Nanobody variants against the dATP triphosphohydrolase of Acinetobacter phage SH-Ab 15497

Target sequence: MDKLNIRDILRAQDVTRWQIVRTKKQSVAEHTFAVQAVLMRLVPLLISTYTAPMKVGFEERLLCECIMGAFWHDIPEVITGDIASPVKRLIRDGGDITPLDDLEKKVDPAFIKCYTAAKPLTLAIIKCADLMEMVYHLNEYGDQRANSHSWRVQHGINNAFHEHIHNCSENFPAFKWDVAHGLLIEMLDPSQETDIDSIVNGI

Starting nanobody (VHH) sequence: QLQLVESGGGLVQAGGSMRLSCAASGSDRLYNVGWHRQAPGKQRELVAAIFDIITNYDDSVKGRFTISRDNTKNTVYLQMNSLKVEDTAVYYCARPKGASSGDLYWGQGTQVTVSS

Folding the sequences together gives this model.
């Protein structure tokens, strides 16, 4: 299995998301960075709630796995493009999605190593951050008219986030997954943004 | 196989109060729910919504209706006060399906009739 050329990976900056939703267009690269930013805050929060014995270096390894997995999770889209989730669901439910899944696995061996073969906990945390970033993006840039398509999509993704946290609480009970909800609420609150003047003048 | 079930509708005199309930089957968590209504001959309209901890209201019901969620009962309520004859409609709760589709799960509806 051959590696993608670095030029193909860089095209993540050119692949746009949200093709069927009324919101600001976002590249795969922008989404990926935003997911990684959420992970940089989420993983330490989860670790702070961990009640089981912890091996030396556990937090650092988990964060590294999450960051690497998040980097690769959408890289196959430089080949496939952004295929809307409802279309994928239709094909999976009523047909055969195997050709698309097989294509994604051929793109680069790092996609398999860092993402598809990642540990269940790592995948659960990445999915959590992915959903959180999507809620944030639509809250910031989506059509907020009541009952609009974008508004409905935003609400549906927030429901999926809460379902995921519930499942994580059952599957990984050593963590308190409510911290992810708290972080999402913080992400949605623009009143807490840092005042640049206070940073500059506090020298 | 999500099912949404509304309850609490009926007949009430103008100026009165009524509380509607929306419950979900299974393990679904009702964090994001909208109450819609459809009067005879009219299109279905959103009147109140809860997005996690944020509520939103149509101007026609602001100050009279309150949407709330009880997480221990996994139930969303619509408290309707100072009811008017024009509030007469079938009331539906709806919850987004998720997965970026914009589609909704709908309940069966509950009739609210406000008499003068």
């Amino acid at each position: 299995m051959d590696k993608l050329n670095i030029r193909d990976i860089l095209r993540a900056q050119d692949v746009t998301r949200w093709q069927i939703v009324r919101t600001k267009k976002q590249s795969v690269a922008e989404h990926t960075f935003a997911v990684q930013a959420v992970l940089m805050r989420l993983v330490p929060l989860l670790i702070s709630t961990y009640t089981a014995p912890m091996k030396v270096g556990f937090e650092e390894r988990l964060l590294c796995e999450c960051i690497m997995g998040a980097f690769w999770h959408d890289i196959p889209e430089v080949i496939t493009g952004d295929i809307a989730s409802p279309v994928k669901r239709l094909i999976r439910d009523g047909g055969d999605i195997t050709p698309l899944d097989d294509l994604e696995k051929k793109v680069d061996p790092a996609f398999i190593k860092c993402y598809t073969a990642a540990k269940p906990l790592t995948l659960a945390i990445i999915k959590c951050a992915d959903l959180m970033e999507m809620v944030y993006h639509l809250n910031e840039y989506g059509d907020q008219r009541a009952n609009s398509h974008s508004w409905r999509v935003q609400h549906g993704i927030n429901n999926a986030f809460h379902e995921h946290i519930h499942n994580c609480s059952e599957n990984f009970p050593a963590f308190k997954w409510d911290v992810a909800h708290g972080l999402l609420i913080e992400m949605l609150d623009p009143s807490q943004e840092t005042d640049i003047d206070s940073i500059v003048n506090g020298i | 196989q999500l099912q949404l079930v509304e309850s609490g509708g009926g007949l009430v005199q103008a100026g009165g109060s009524m509380r509607l309930s929306c419950a979900a089957s299974g393990s679904d968590r009702l964090y994001n729910v909208g109450w819609h209504r459809q009067a005879p001959g009219k299109q279905r309209e959103l009147v109140a919504a809860i997005f996690d901890i944020i509520t939103n209201y149509d101007d026609s019901v602001k100050g009279r209706f309150t949407i709330s969620r009880d997480n221990t009962k996994n139930t969303v309520y619509l408290q309707m006060n100072s009811l008017k004859v024009e509030d007469t409609a079938v009331y539906y709760c709806a919850r987004p399906k998720g997965a970026s589709s914009g589609d909704l799960y709908w309940g069966q509806g509950t009739q609210v009739t406000v008499s003068s």

The site on the triphosphohydrolase is largely helical, centered on the stretch from Trp151 to Glu163. In the starting model, binder Leu46 and Ala49 lie against target Trp151, binder Asn32 and Asp52 hydrogen-bond to target Asn158, and binder Arg95 pairs with target Glu163. Residues are numbered sequentially along each chain, not by an antibody scheme, and all mutations are in the binder. The structures and every change in binding come from computation, not from measurement.

The first candidate carries Leu104Tyr, at a CDR3 position where leucine rests against target Arg152. Predicted affinity rises, and this becomes the running best. The tyrosine only grazes Arg152, but the pose shifts: binder Phe51 and Asn56 meet target Trp151, Asn56 also reaches target Ala146, and binder Asp28 no longer sits near the like charge of target Glu163. The gain may come from this rearrangement, since the tyrosine's own contacts do not explain it.

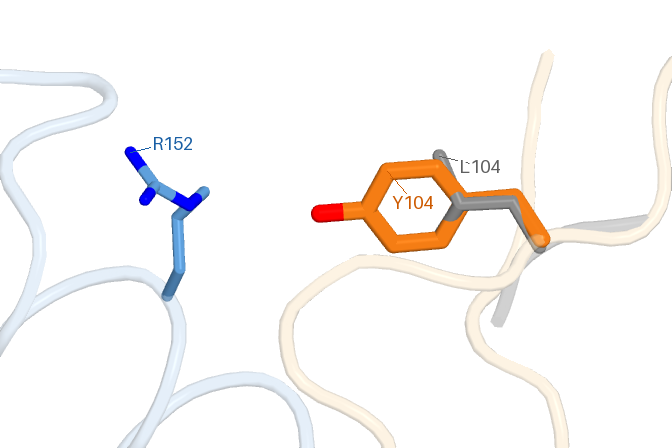
Leu104Tyr beside target Arg152, with the old binder laid onto the new pose, the old side chain in gray, the new one in orange and the target residue in blue. The close-ups each come from a single predicted structure, whose polar contacts are dashed; some don't hold up in repeat predictions, and the text doesn't count them.

Ser101Pro replaces a CDR3 serine that contacts target Arg152 and Val153 and hydrogen-bonds to Arg152 through its backbone. The candidate underperforms in silico and is set aside. Proline still touches both residues, but the hydrogen bond is gone, and binder Asn32 loses its packing against target His155 and Asn159. In this pose, the rigid ring may cost the loop a polar contact for little in return.

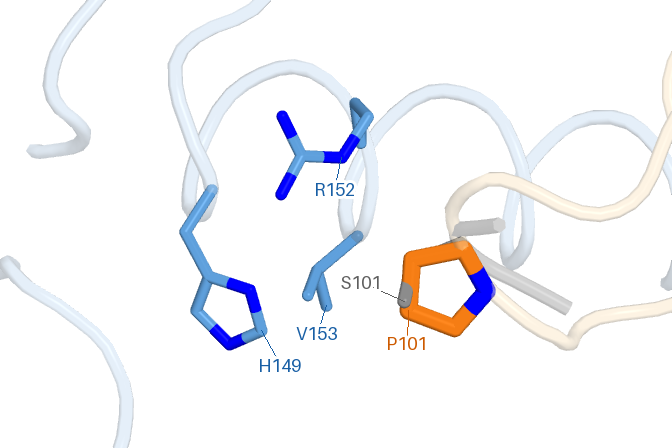
Ser101Pro with target His149, Arg152 and Val153.

Ser100Arg alters the neighboring serine, which makes only glancing contact with target Arg152 and Gly156. This candidate is predicted to bind far more weakly than the running best. The arginine forms a salt bridge with target Asp93 but also lies against target Arg89, and binder Asn32 again loses packing. Repulsion between the two arginines, along with the added bulk, plausibly outweighs the new ion pair.

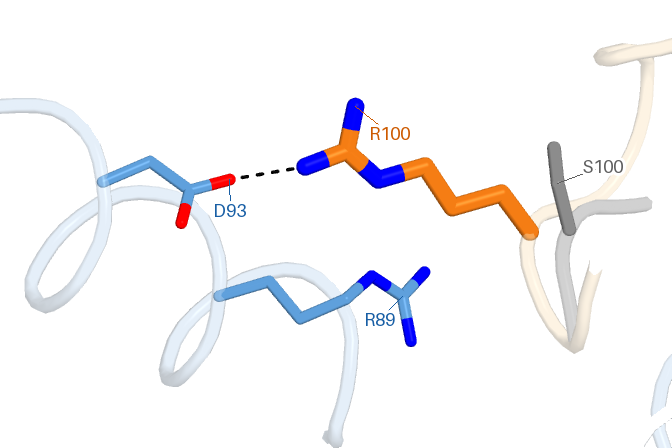
Ser100Arg with target Arg89 and Asp93.

In CDR2, Tyr57Phe removes the hydroxyl from a ring that just brushes target Ala146. Predicted affinity is essentially unchanged, and the tyrosine stays. Phenylalanine makes the same marginal contact, while binder Ile53 parts from target Ile185. The hydroxyl appears to contribute little at this edge of the interface.

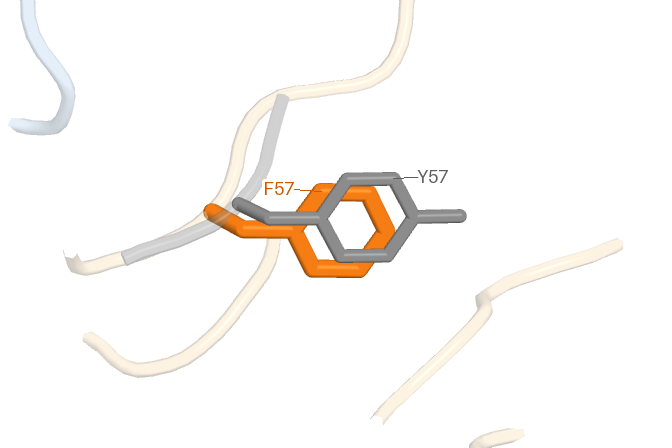
Tyr57Phe, with no target residue near enough to be drawn.

Ala99Asp puts a negative charge in CDR3, where alanine lightly touches target Gly156, Ile157 and Ala160. The mutation is favored by the calculation and joins Tyr104 in the running best. In a shifted pose, the aspartate contacts target Pro86 and forms a salt bridge with target Arg89, while binder Asn32 gains backbone-mediated hydrogen bonds with target His155 and Asn159. A carboxylate suits the vicinity of Arg89, although the benefit in this background could owe as much to the repositioning as to the ion pair.

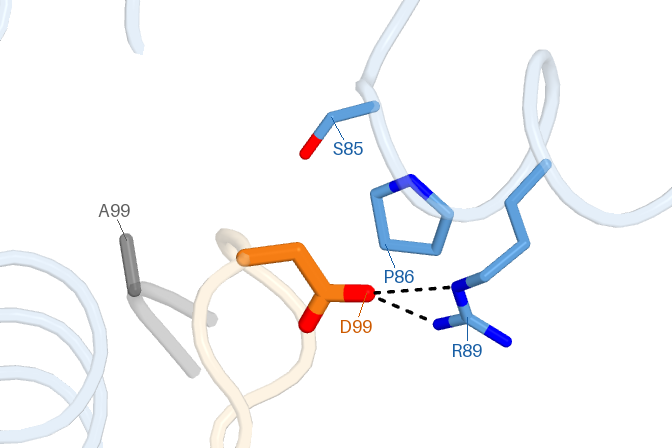
Ala99Asp with target Ser85, Pro86 and Arg89, the old binder laid onto the new pose.

Arg29Thr/Arg95His removes two arginines. Arg29, in CDR1, only skims target Glu163 and His166, whereas Arg95, in CDR3, lies against target Asn159 and forms the salt bridge with Glu163. Predicted affinity falls sharply, and neither mutation is kept. Thr29 has no stable contact, His95 scarcely reaches Asn159, and the pose moves, costing binder Asn32 its recently gained hydrogen bonds. Loss of the salt bridge is the likeliest cause, histidine being shorter and mostly neutral, but the two effects cannot be separated.

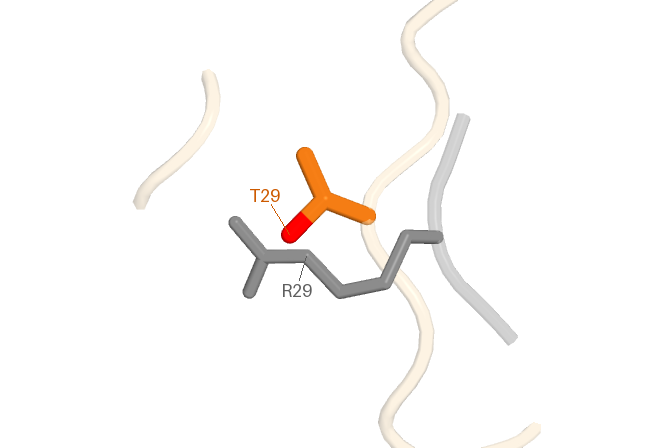
Arg29Thr, with the old binder laid onto the new pose and no target residue close enough to show.

The next candidate is Phe51Gln/Ser101Pro. In the running best, Phe51 of CDR2 sits against target Gln154, His155 and Asn158, while Ser101 now touches target Pro86 and makes a backbone hydrogen bond to target His149. The pair outperforms in silico, and both mutations are carried forward. The pose shifts again, with Gln51 against Gln154 and Asn158, and Pro101 against target Arg152 and Val153. Binder Asp52 gains a hydrogen bond to Asn158 and contact with target Ile185, and binder Tyr31 reaches target His181. Glutamine may suit its polar neighbors, and proline may steady the loop in this arrangement. Proline alone was disfavored earlier, but in a different background, so neither mutation can be given sole credit.

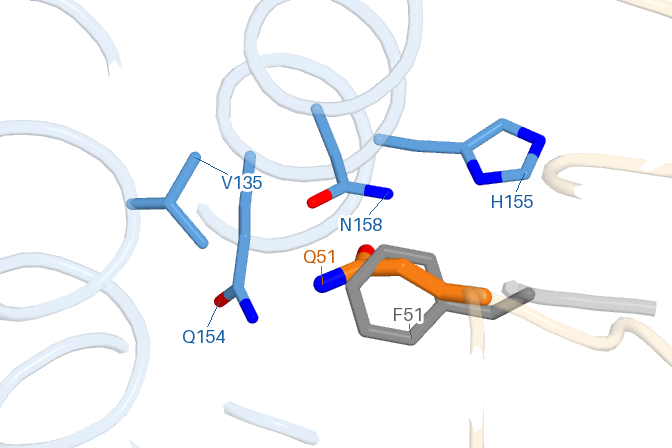
Phe51Gln with target Val135, Gln154, His155 and Asn158.

Ile53Leu moves the branch point of a CDR2 side chain that leans on target Ile185. The calculation shows no clear preference, so isoleucine is retained. Leucine keeps the same contact, and hydrogen bonds appear from binder Arg95 to target Asn159 and from binder Ser100 to target Arg89. Either aliphatic isomer seems adequate for this hydrophobic spot.

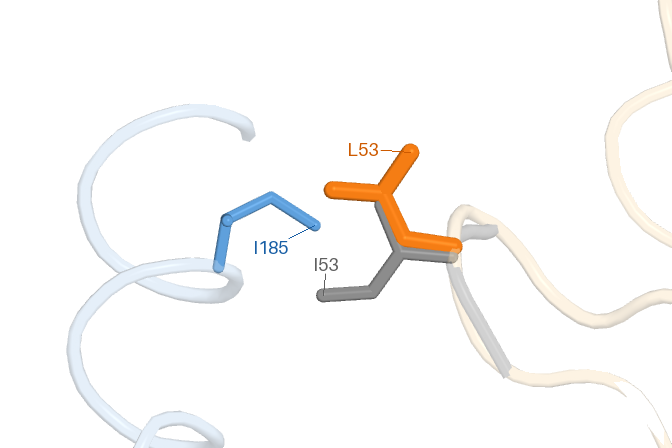
Ile53Leu beside target Ile185.

Asp52Glu lengthens the adjacent CDR2 residue by one methylene. The aspartate hydrogen-bonds to target Asn158, His162 and His181 and also touches target Ile185. The candidate is disfavored by the calculation and is dropped. Glutamate keeps those hydrogen-bond partners and extends to target Leu188, but packing is lost between binder Asn32 and target His155 and Asn159, and between binder Pro96 and target Gly156. The longer side chain probably preserves its own bonds at the expense of the fit of the other loops.

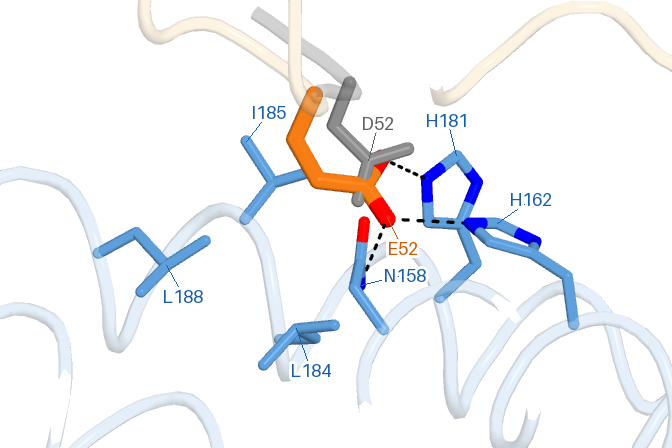
Asp52Glu with target Asn158, His162, His181, Leu184, Ile185 and Leu188.

Asn32Leu/Pro101Tyr changes CDR1 and CDR3 together. Asn32 nestles among target His155, Asn158 and Asn159, hydrogen-bonding to Asn158, and Pro101 rests on target Arg152 and Val153. Binding is predicted to be much weaker, and the running best stands. Leu32 keeps the same neighbors and adds target His162, but its side chain cannot hydrogen-bond. Tyr101 touches Val153 and target Gly156 but not Arg152, and binder Gln51 loses its packing. A nonpolar group in a polar patch and a bulky ring in place of proline could each contribute.

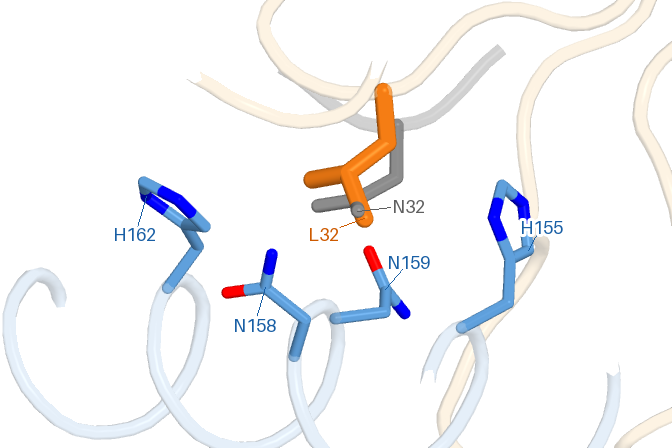
Asn32Leu with target His155, Asn158, Asn159 and His162.

Ala49Trp/Arg95Thr enlarges the CDR2 alanine that abuts target Trp151 and replaces the arginine paired with target Glu163. The candidate underperforms by a wide margin in silico and is discarded. No reliable pose emerges, so there are no new contacts to interpret. Crowding against Trp151 and removal of the salt bridge are both reasonable explanations.

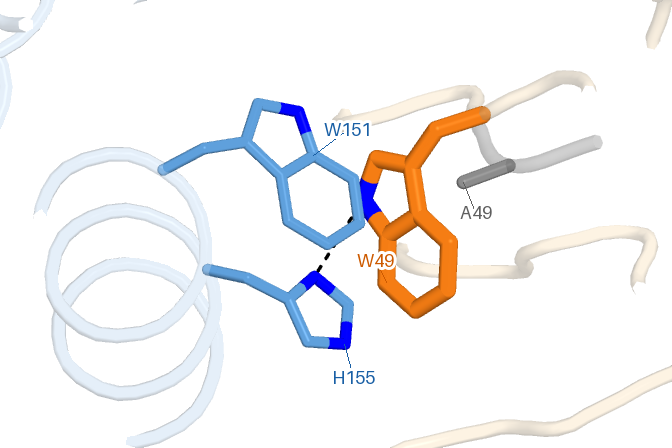
Ala49Trp with target Trp151 and His155.

Asp99Ala/Tyr104Leu returns two CDR3 positions to their starting residues. Asp99 pairs with target Arg89 and contacts target Ile157, while Tyr104 only grazes target Trp151, Arg152 and His155. Predicted affinity holds about level, and the running best is kept. Ala99 lightly touches target Gly156, Ile157 and Ala160, Leu104 has no persistent partner, and binder Arg29 gains hydrogen bonds to target His166 and the backbone of target His162. These bonds may compensate, or the two earlier gains may matter less once Gln51 and Pro101 are present.

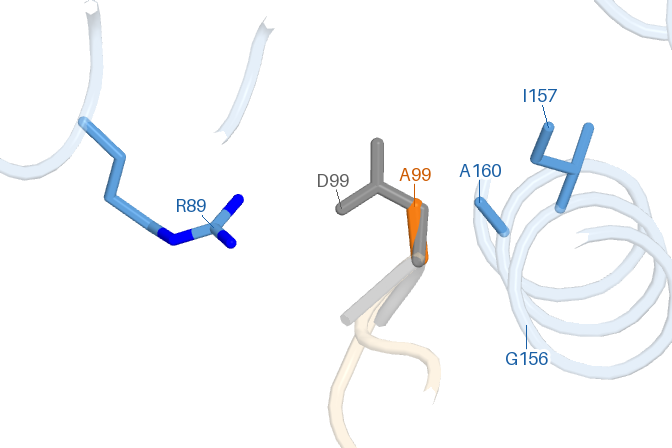
Asp99Ala in the double mutant, with target Arg89, Gly156, Ile157 and Ala160.

Asp99Ala on its own removes the carboxylate facing target Arg89 while leaving binder Tyr104 in place. The calculation rates it on a par with the running best, which retains aspartate. Alanine keeps the contact with target Ile157, and binder Ser100 now hydrogen-bonds to Arg89. The salt bridge thus appears dispensable in this background, perhaps because the serine partly stands in for it.

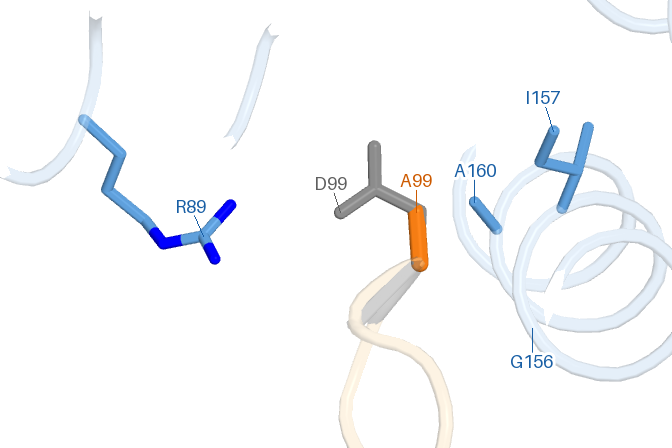
Asp99Ala alone, with target Arg89, Gly156, Ile157 and Ala160.

Asp52Asn/Lys97Gln exchanges two charged side chains for amides. Asp52 bonds to target Asn158, His162 and His181, whereas Lys97, in CDR3, hardly reaches target Asn159. Predicted affinity falls steeply, and the candidate is not kept. Its placement on the target is too uncertain for contacts to be assigned. Asparagine replaces an acceptor oxygen with a donor group, which could upset the bonds to the histidines, although a role for the lost lysine cannot be excluded.

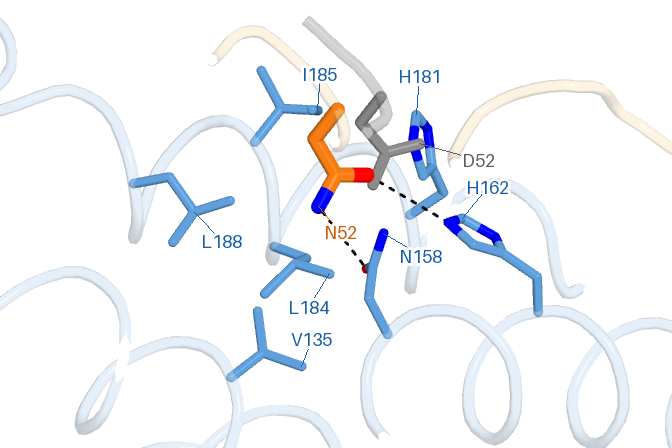
Asp52Asn with nearby target residues including Asn158, His162, His181 and Ile185.

The best design overall is Phe51Gln/Ala99Asp/Ser101Pro/Leu104Tyr. It has a confidently modelled interface and is predicted to bind far more tightly than the starting nanobody.

Final sequence: QLQLVESGGGLVQAGGSMRLSCAASGSDRLYNVGWHRQAPGKQRELVAAIQDIITNYDDSVKGRFTISRDNTKNTVYLQMNSLKVEDTAVYYCARPKGDSPGDYYWGQGTQVTVSS

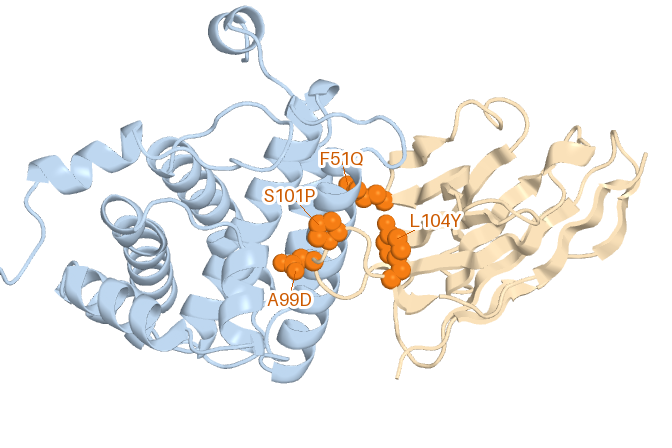
The whole final complex, with the target in pale blue, the binder in pale orange and the side chains that differ from the start as orange spheres.

Against this target, the predictions favor a closely fitted polar center. Binder Asp52 bonds to target Asn158, His162 and His181, binder Asn32 also bonds to Asn158, and binder Arg95 supplies a long, positive side chain for target Glu163. The preference for aspartate over glutamate at position 52 rests on a single mutation, whereas support for Asn32 and Arg95 comes from contacts and paired mutations. The backbones of binder Pro96 and Gly98 add hydrogen bonds to target Asn159.

Around that center, the favored model places binder Leu46, a small Ala49 and Asn56 against target Trp151, and accepts isoleucine or leucine at binder position 53 against target Ile185. Binder Gln51 and Pro101 are favored as a pair. Binder Asp99 and Tyr104 each raise predicted affinity when introduced but can be reverted in the final background, and position 57 takes tyrosine or phenylalanine. The calculations argue against arginine at binder position 100, near target Arg89, and against a longer acid at 52. They also strongly disfavor the combinations that neutralize Asp52, remove Arg95, make position 32 nonpolar or put a large aromatic ring at 49 or 101.